The site on 30S ribosomal protein S30 from an Opitutae bacterium posed a mixed chemical problem. Its strands offered backbone hydrogen-bonding groups flanked by aliphatic and hydroxyl side chains, while the adjoining helices were rich in lysine and arginine. An 85-residue minibinder had to complement both surfaces.

Target sequence: MKNNLILSGLHFDLKDGHKNLVSEKMEKIFKHEEKIIRARIELEHDPKSSSHKDEFIAKGHLELKGSTITISTASDNINKSVDDLVEKLDRGLRRRSRLRRVKRKQSSLQDLPYAA

Starting binder sequence: GFSDEELIQIMMDNILKVRKEFRDLFSEYNKENGLDEDDALLEEDFKEIYRRGKRKYGKRFIKFLEKLVKEDKKKKRTEIEIDLN

Structure prediction before any mutation:
Amino acid sequence: MKNNLILSGLHFDLKDGHKNLVSEKMEKIFKHEEKIIRARIELEHDPKSSSHKDEFIAKGHLELKGSTITISTASDNINKSVDDLVEKLDRGLRRRSRLRRVKRKQSSLQDLPYAA
Amino acid sequence: GFSDEELIQIMMDNILKVRKEFRDLFSEYNKENGLDEDDALLEEDFKEIYRRGKRKYGKRFIKFLEKLVKEDKKKKRTEIEIDLN
Repeated sequence: MKNNLILSGLHFDLKDGHKNLVSEKMEKIFKHEEKIIRARIELEHDPKSSSHKDEFIAKGHLELKGSTITISTASDNINKSVDDLVEKLDRGLRRRSRLRRVKRKQSSLQDLPYAA
Repeated sequence: GFSDEELIQIMMDNILKVRKEFRDLFSEYNKENGLDEDDALLEEDFKEIYRRGKRKYGKRFIKFLEKLVKEDKKKKRTEIEIDLN
């Protein structure tokens, strides 16, 4: 699938290593969930937080039909932030799946075809 | 002014900043929903957190988000599309 992943940088020089890491990790996500319309990943360097372990930020938005999954992670290493981001996106996909299943079950039980 | 949709979008784009300023909104919501503090959230989650923020903090909440919208418009981003092969 073409044009499903957009990678951006904010105060962050996107190099081939970053592109390769994000591509590799996100390929796993797309394989797990075929209904993802688009993923937007942003890598950010925030120098104001350099004295705290929040210097490198990874932001992720997974666009799916009827919903978007959003996470931001931060650490002292962009690779670590990306790894954490991907793990949490995967957890978010699982939660979304559970919530959609519960919603369908509740709607089915509340749908009474014979209203007297 | 900015629409509810634009303000919700800026919350989604700036989770770390909004959570830092209004930690209780996210922590209370996440606890109610069995989430860790830094778990990924759905758009529906942000809509409810936004509604709670307006109710609890009123204009302070809205002005904080409006400031983020204005700051976000000034940011310069580089962007690429990646082919997943």

All structures, and all judgements of whether a substitution strengthened, weakened or preserved binding, came from computation rather than measurement. In the starting model, the binder's C-terminal strand paired with target L5, L7 and G9, and binder L41 and E43 paired with the backbone of target T70 and T68. The binder's first two helices lay around target T70 to S72, and its D36, D38, D39 and D45 met the basic target residues K88, R91 and R95. Each variant was built from, and compared with, the best design up to that point, termed the parent sequence.

The predicted effect of I15->L on affinity was beneficial. In the binder's second helix, isoleucine had rested against target T70 and I71, whereas leucine lay against I71 and S72. Moving the branch point outward may have suited this stretch of strand, even though binder M12 lost contact with target T68 and binder E79 lost its salt bridge to target R40. This variant became the parent sequence.

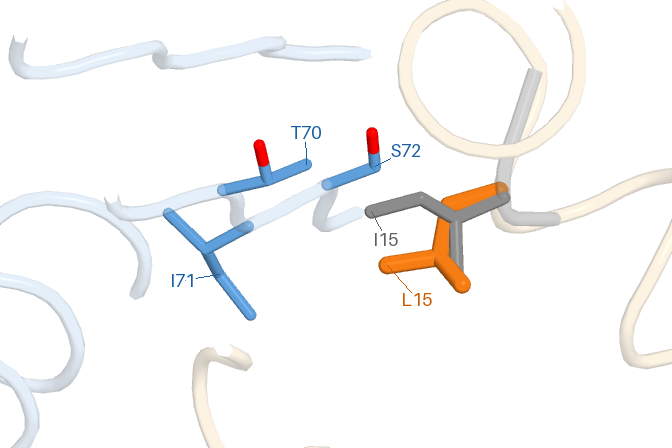
Binder I15->L is shown with target T70, I71 and S72, the old side chain in gray, the new in orange and the target residues in blue. Each close-up shows one of several predicted models, with close polar atoms joined by dashes; only those that persist from model to model count as bonds in the text.

The variant combining A40->N and E79->Y was assessed next, and its modelled binding was far weaker than that of the parent sequence. In the binder's central loop, N40 kept alanine's contact with target I71, reached K88 and G92, and hydrogen-bonded to the K88 backbone. On the binder strand, Y79 covered target I6 and S8 as glutamate had. Binder L15 lost target I71, and the backbone bond between binder L41 and target T70 disappeared. Asparagine may have displaced the loop, but neither substitution was tested alone.

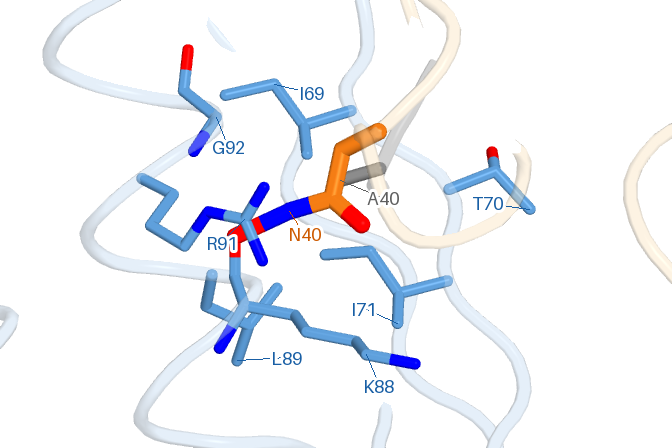
Binder A40->N is shown with target residues including I71, K88 and G92.

The binder bearing M12->L was predicted to engage the target far less tightly than the parent sequence. Methionine in the first helix had only grazed target H61 and T70. Leucine settled against T70, and binder L84 gained contact with target E27, so the contacts did not explain the loss.

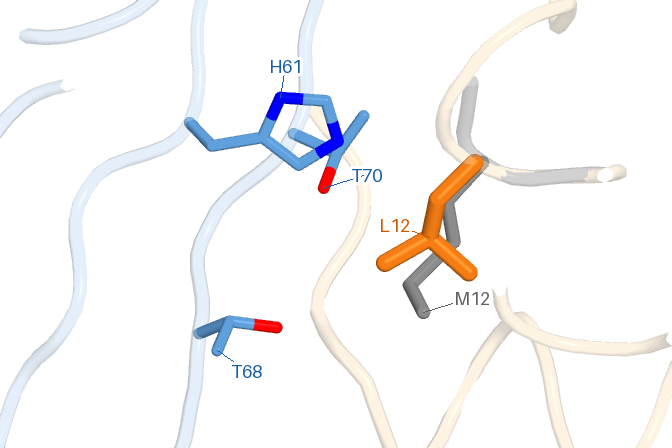
Binder M12->L is shown with target H61, T68 and T70.

Computed affinity after L16->A was reduced. Leucine in the binder's second helix had covered target I57 and S72, whereas alanine scarcely reached S72. Binder D13 also lost its hydrogen bond to target K59. New contacts, including a hydrogen bond from binder R19 to the target S72 backbone, apparently could not replace the lost nonpolar surface.

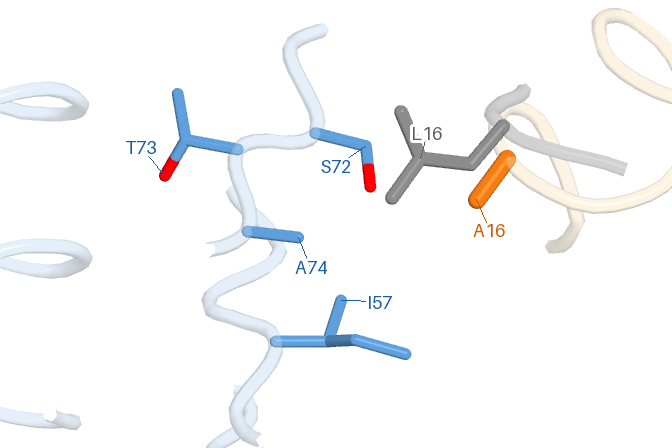
Binder L16->A is shown with target I57, S72, T73 and A74.

Predicted binding after L41->S was about the same. This loop residue kept its backbone hydrogen bond to target T70, an interaction that needs no particular side chain, and serine added contact with target I71. Binder L15 shifted from target I71 and S72 to T70, and binder D36 lost its salt bridge to target R91. The parent sequence kept leucine.

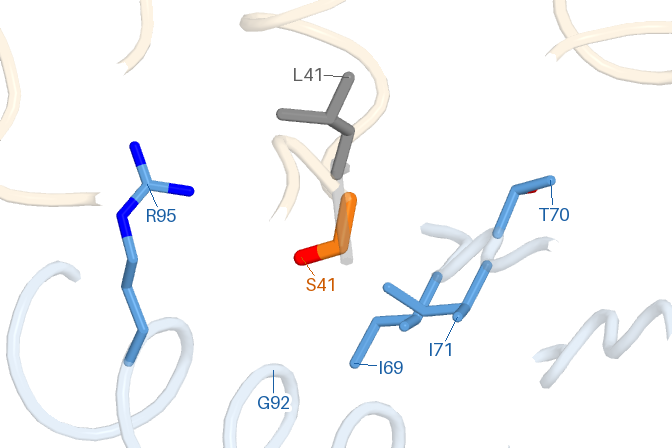
Binder L41->S is shown with target I69, T70, I71, G92 and R95.

From L42->D together with E79->I, no appreciable effect on affinity was expected. Binder loop position 42 exchanged packing against target I69 and R96 for a salt bridge to R100, while position 79 loosened its contact with target I6 and S8. Charge pairing may have offset lost packing, although the two substitutions were not separated. Neither was retained.

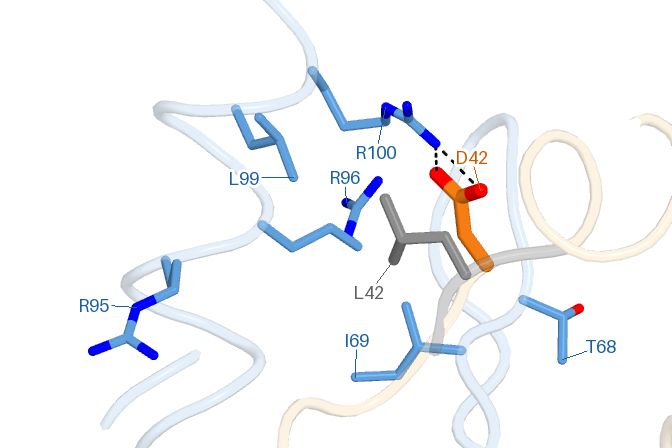
Binder L42->D is shown with target residues including I69, R96 and R100.

For the E44->R variant, modelled binding was on par with that of the parent sequence. Glutamate in the binder's fourth helix had no lasting target contact, and arginine only brushed target L99, which probably explained why a charge reversal mattered so little. It was not carried forward.

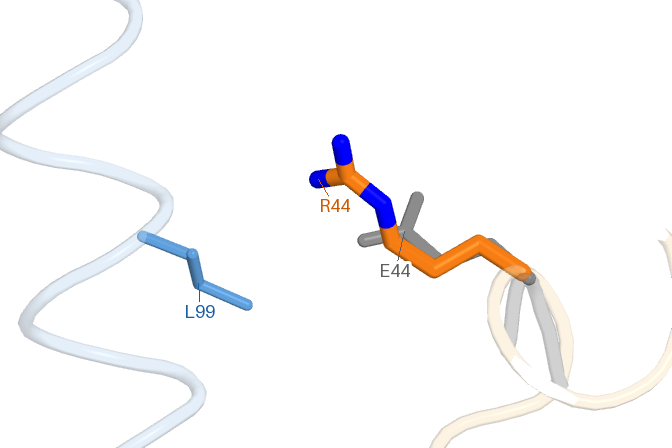
Binder E44->R is shown with target L99.

The binder bearing I80->V was predicted to hold the target about as tightly as the parent sequence. This strand residue kept its backbone pairing with target L7, while its side chain, one carbon smaller, left target L14 and K19 for L7. Both residues are beta-branched and suit a strand. Isoleucine stayed.

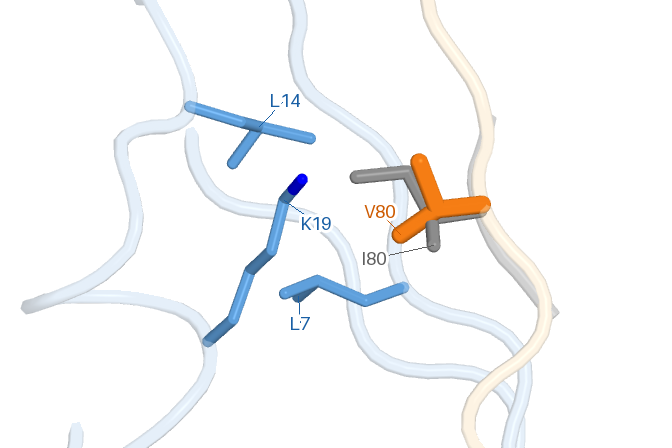
Binder I80->V is shown with target L7, L14 and K19.

Computed affinity after M12->F with L41->F was greatly reduced. Binder F12 pressed against target H61 and T70, which methionine had only grazed, and binder D13 lost its hydrogen bond to H61. Position 41 kept its backbone bond to target T70. The ring at position 12 may have crowded H61, but the loss could not be assigned to either substitution.

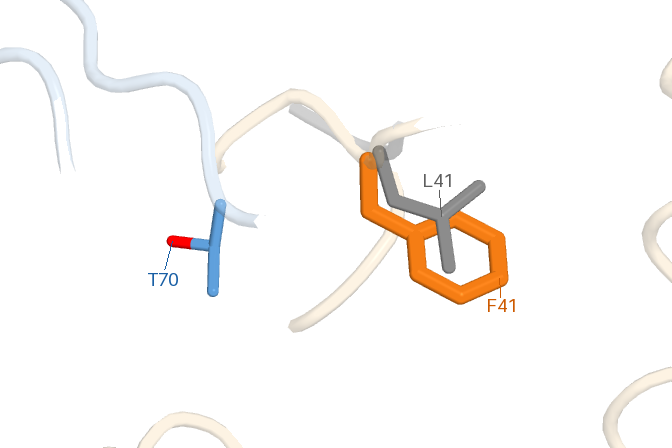
Binder L41->F is shown with target T70.

Predicted binding after D83->F was essentially the same. Near the end of the binder strand, aspartate had lain against target K2, whereas phenylalanine only skimmed N3 and N4. Binder L84 gained a backbone hydrogen bond to target N3, but the ring apparently found little surface to cover. The substitution was dropped.

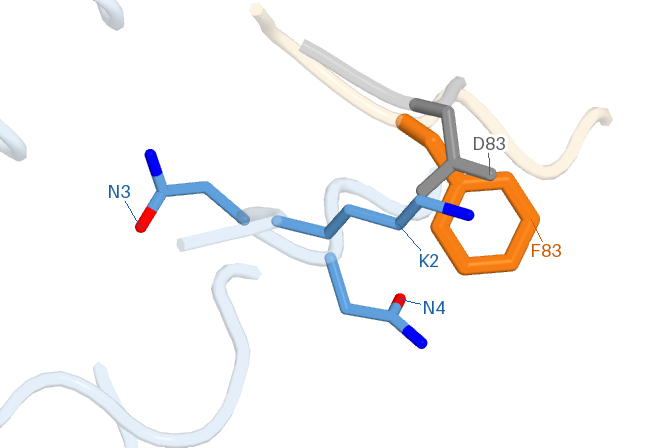
Binder D83->F is shown with target K2, N3 and N4.

The expected effect of M12->K with E79->V on affinity was beneficial. Lysine lay more firmly against target T70 than methionine had, while valine only brushed target I6, L7 and S8, loosening glutamate's contacts. Binder E43 gained a hydrogen bond to target T68. Lysine's flexible, unbranched chain may have fitted better than leucine or phenylalanine, and valine may have stabilized the strand, but neither contribution was isolated. Both entered the parent sequence.

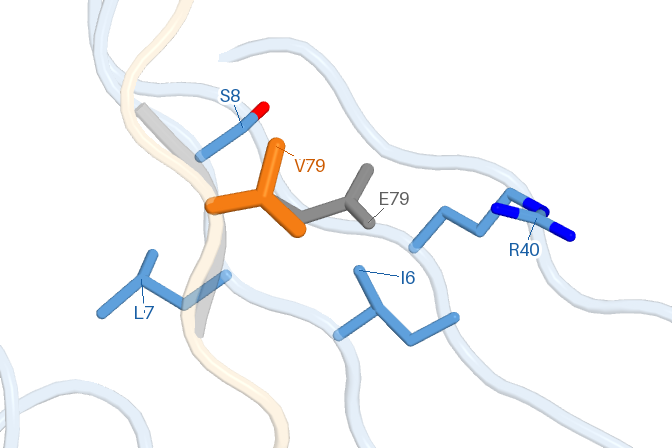
Binder E79->V is shown with target I6, L7, S8 and R40.

The D83->N variant showed modelled binding comparable to that of the new parent sequence. Aspartate had lightly touched target K2 and N3, and asparagine did likewise with N3 and N4, suggesting that the charge contributed little. Aspartate remained.

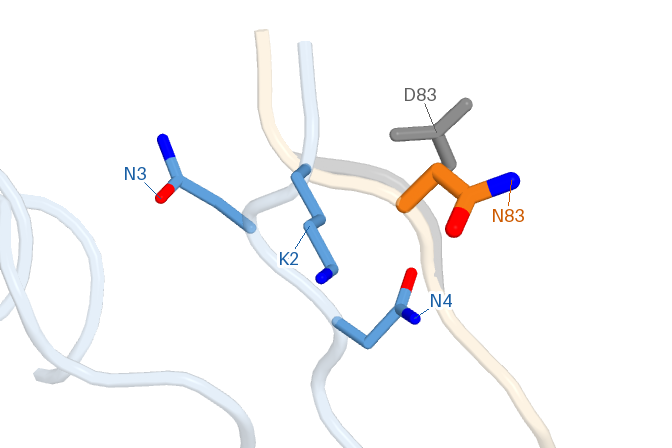
Binder D83->N is shown with target K2, N3 and N4.

The binder bearing D45->E was predicted to engage the target about as tightly as the parent sequence. Either acid formed a salt bridge from the fourth helix to target R95, so charge probably mattered more than length. Binder A40 gained contacts with target I71 and R95, but the substitution was not kept.

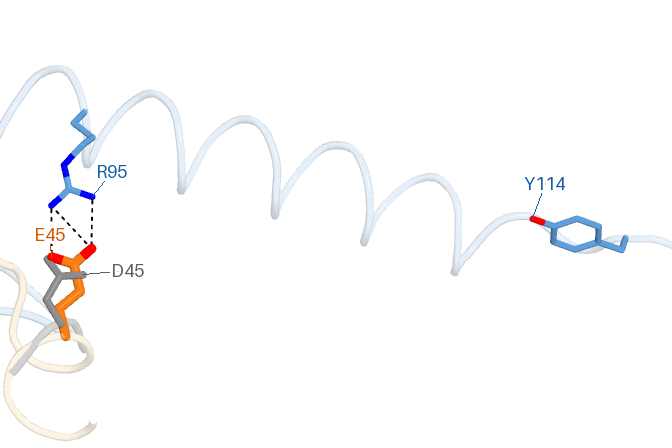
Binder D45->E is shown with target R95 and Y114.

Computed affinity after I80->V, repeated in the new parent sequence, was again essentially unchanged. Valine gave up contact with target L14 and K19, but the backbone pairing with L7 persisted and may have been the more important interaction. Isoleucine was retained.

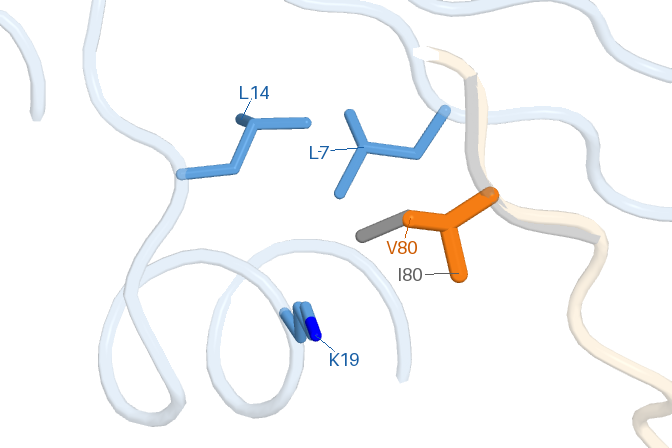
Binder I80->V is shown with target L7, L14 and K19.

Predicted binding after K47->F was about the same. Neither residue at this fourth-helix position made persistent contact with the target, which likely explained the tolerance. Lysine stayed.

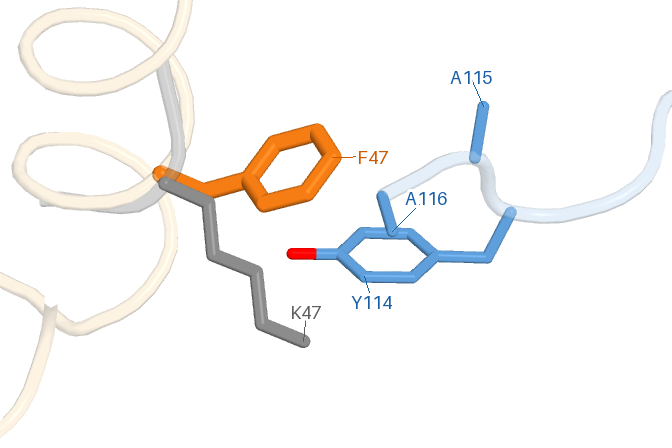
Binder K47->F is shown with target Y114, A115 and A116.

From S27->A, no appreciable effect on affinity was expected. This position in the binder's third helix had no stable target contact with or without its hydroxyl, and serine was kept.

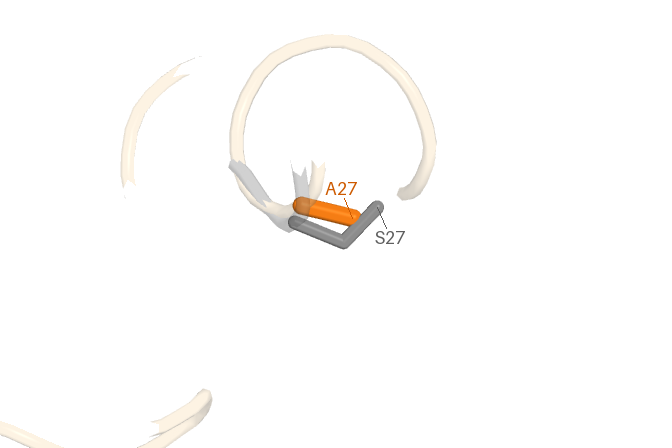
Binder S27->A is shown, with no target residue near enough to be drawn.

For the D13->E variant, modelled binding was on par with that of the parent sequence. This first-helix residue kept its backbone hydrogen bond to target K59 and traded its hydrogen bond to H61 for a salt bridge to R40. The exchange appeared roughly even and was not adopted.

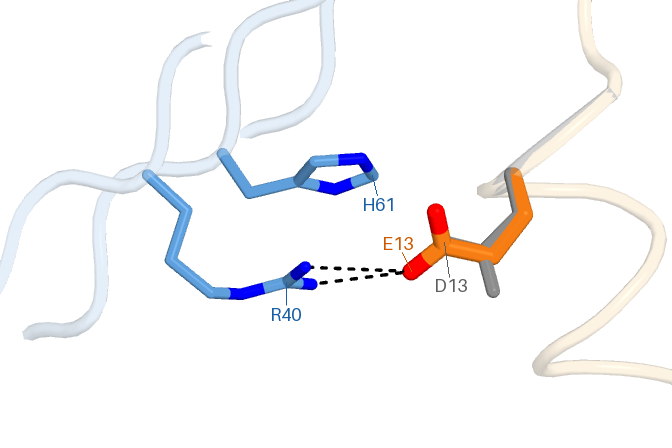
Binder D13->E is shown with target R40 and H61.

The best design overall carried M12->K, I15->L and E79->V. It was predicted to bind far better than the starting design, and its interface was modelled with confidence.

Final binder sequence: GFSDEELIQIMKDNLLKVRKEFRDLFSEYNKENGLDEDDALLEEDFKEIYRRGKRKYGKRFIKFLEKLVKEDKKKKRTVIEIDLN

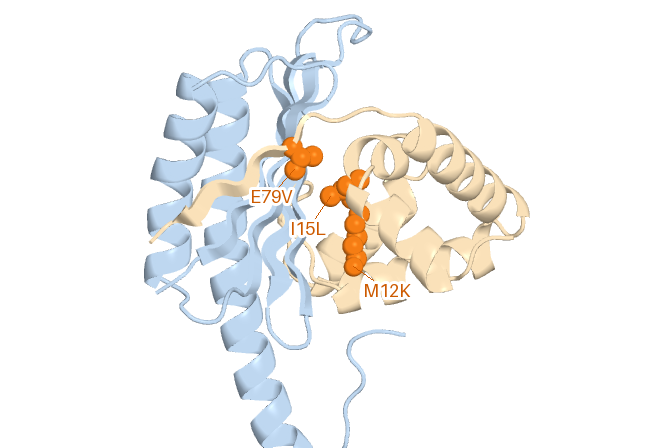
The final complex is shown with the target in pale blue, the binder in pale orange and the side chains that differ from the start as orange spheres.

The predictions favored a binder that paired with two target strands, through the backbone of positions 78, 80, 82 and 84 along target N3 to G9, and of positions 41 and 43 at target T70 and T68. Aliphatic side chains at binder 80, 82 and 84 covered the adjoining surface, while acids at 36, 39 and 45 met target R91 and R95. Leucine was preferred to isoleucine at binder 15 and to alanine at 16, together covering target I57, I71 and S72. Lysine at 12 and valine at 79 were favored as a pair. Either acid served at 13 and 45, valine was tolerated at 80, and positions 27, 44, 47 and 83 were indifferent to the substitutions tried. The models argued against leucine at 12, against shortening L16 to alanine, and against the pairs M12->F with L41->F and A40->N with E79->Y, each of which added contacts but lost an existing hydrogen bond to the target.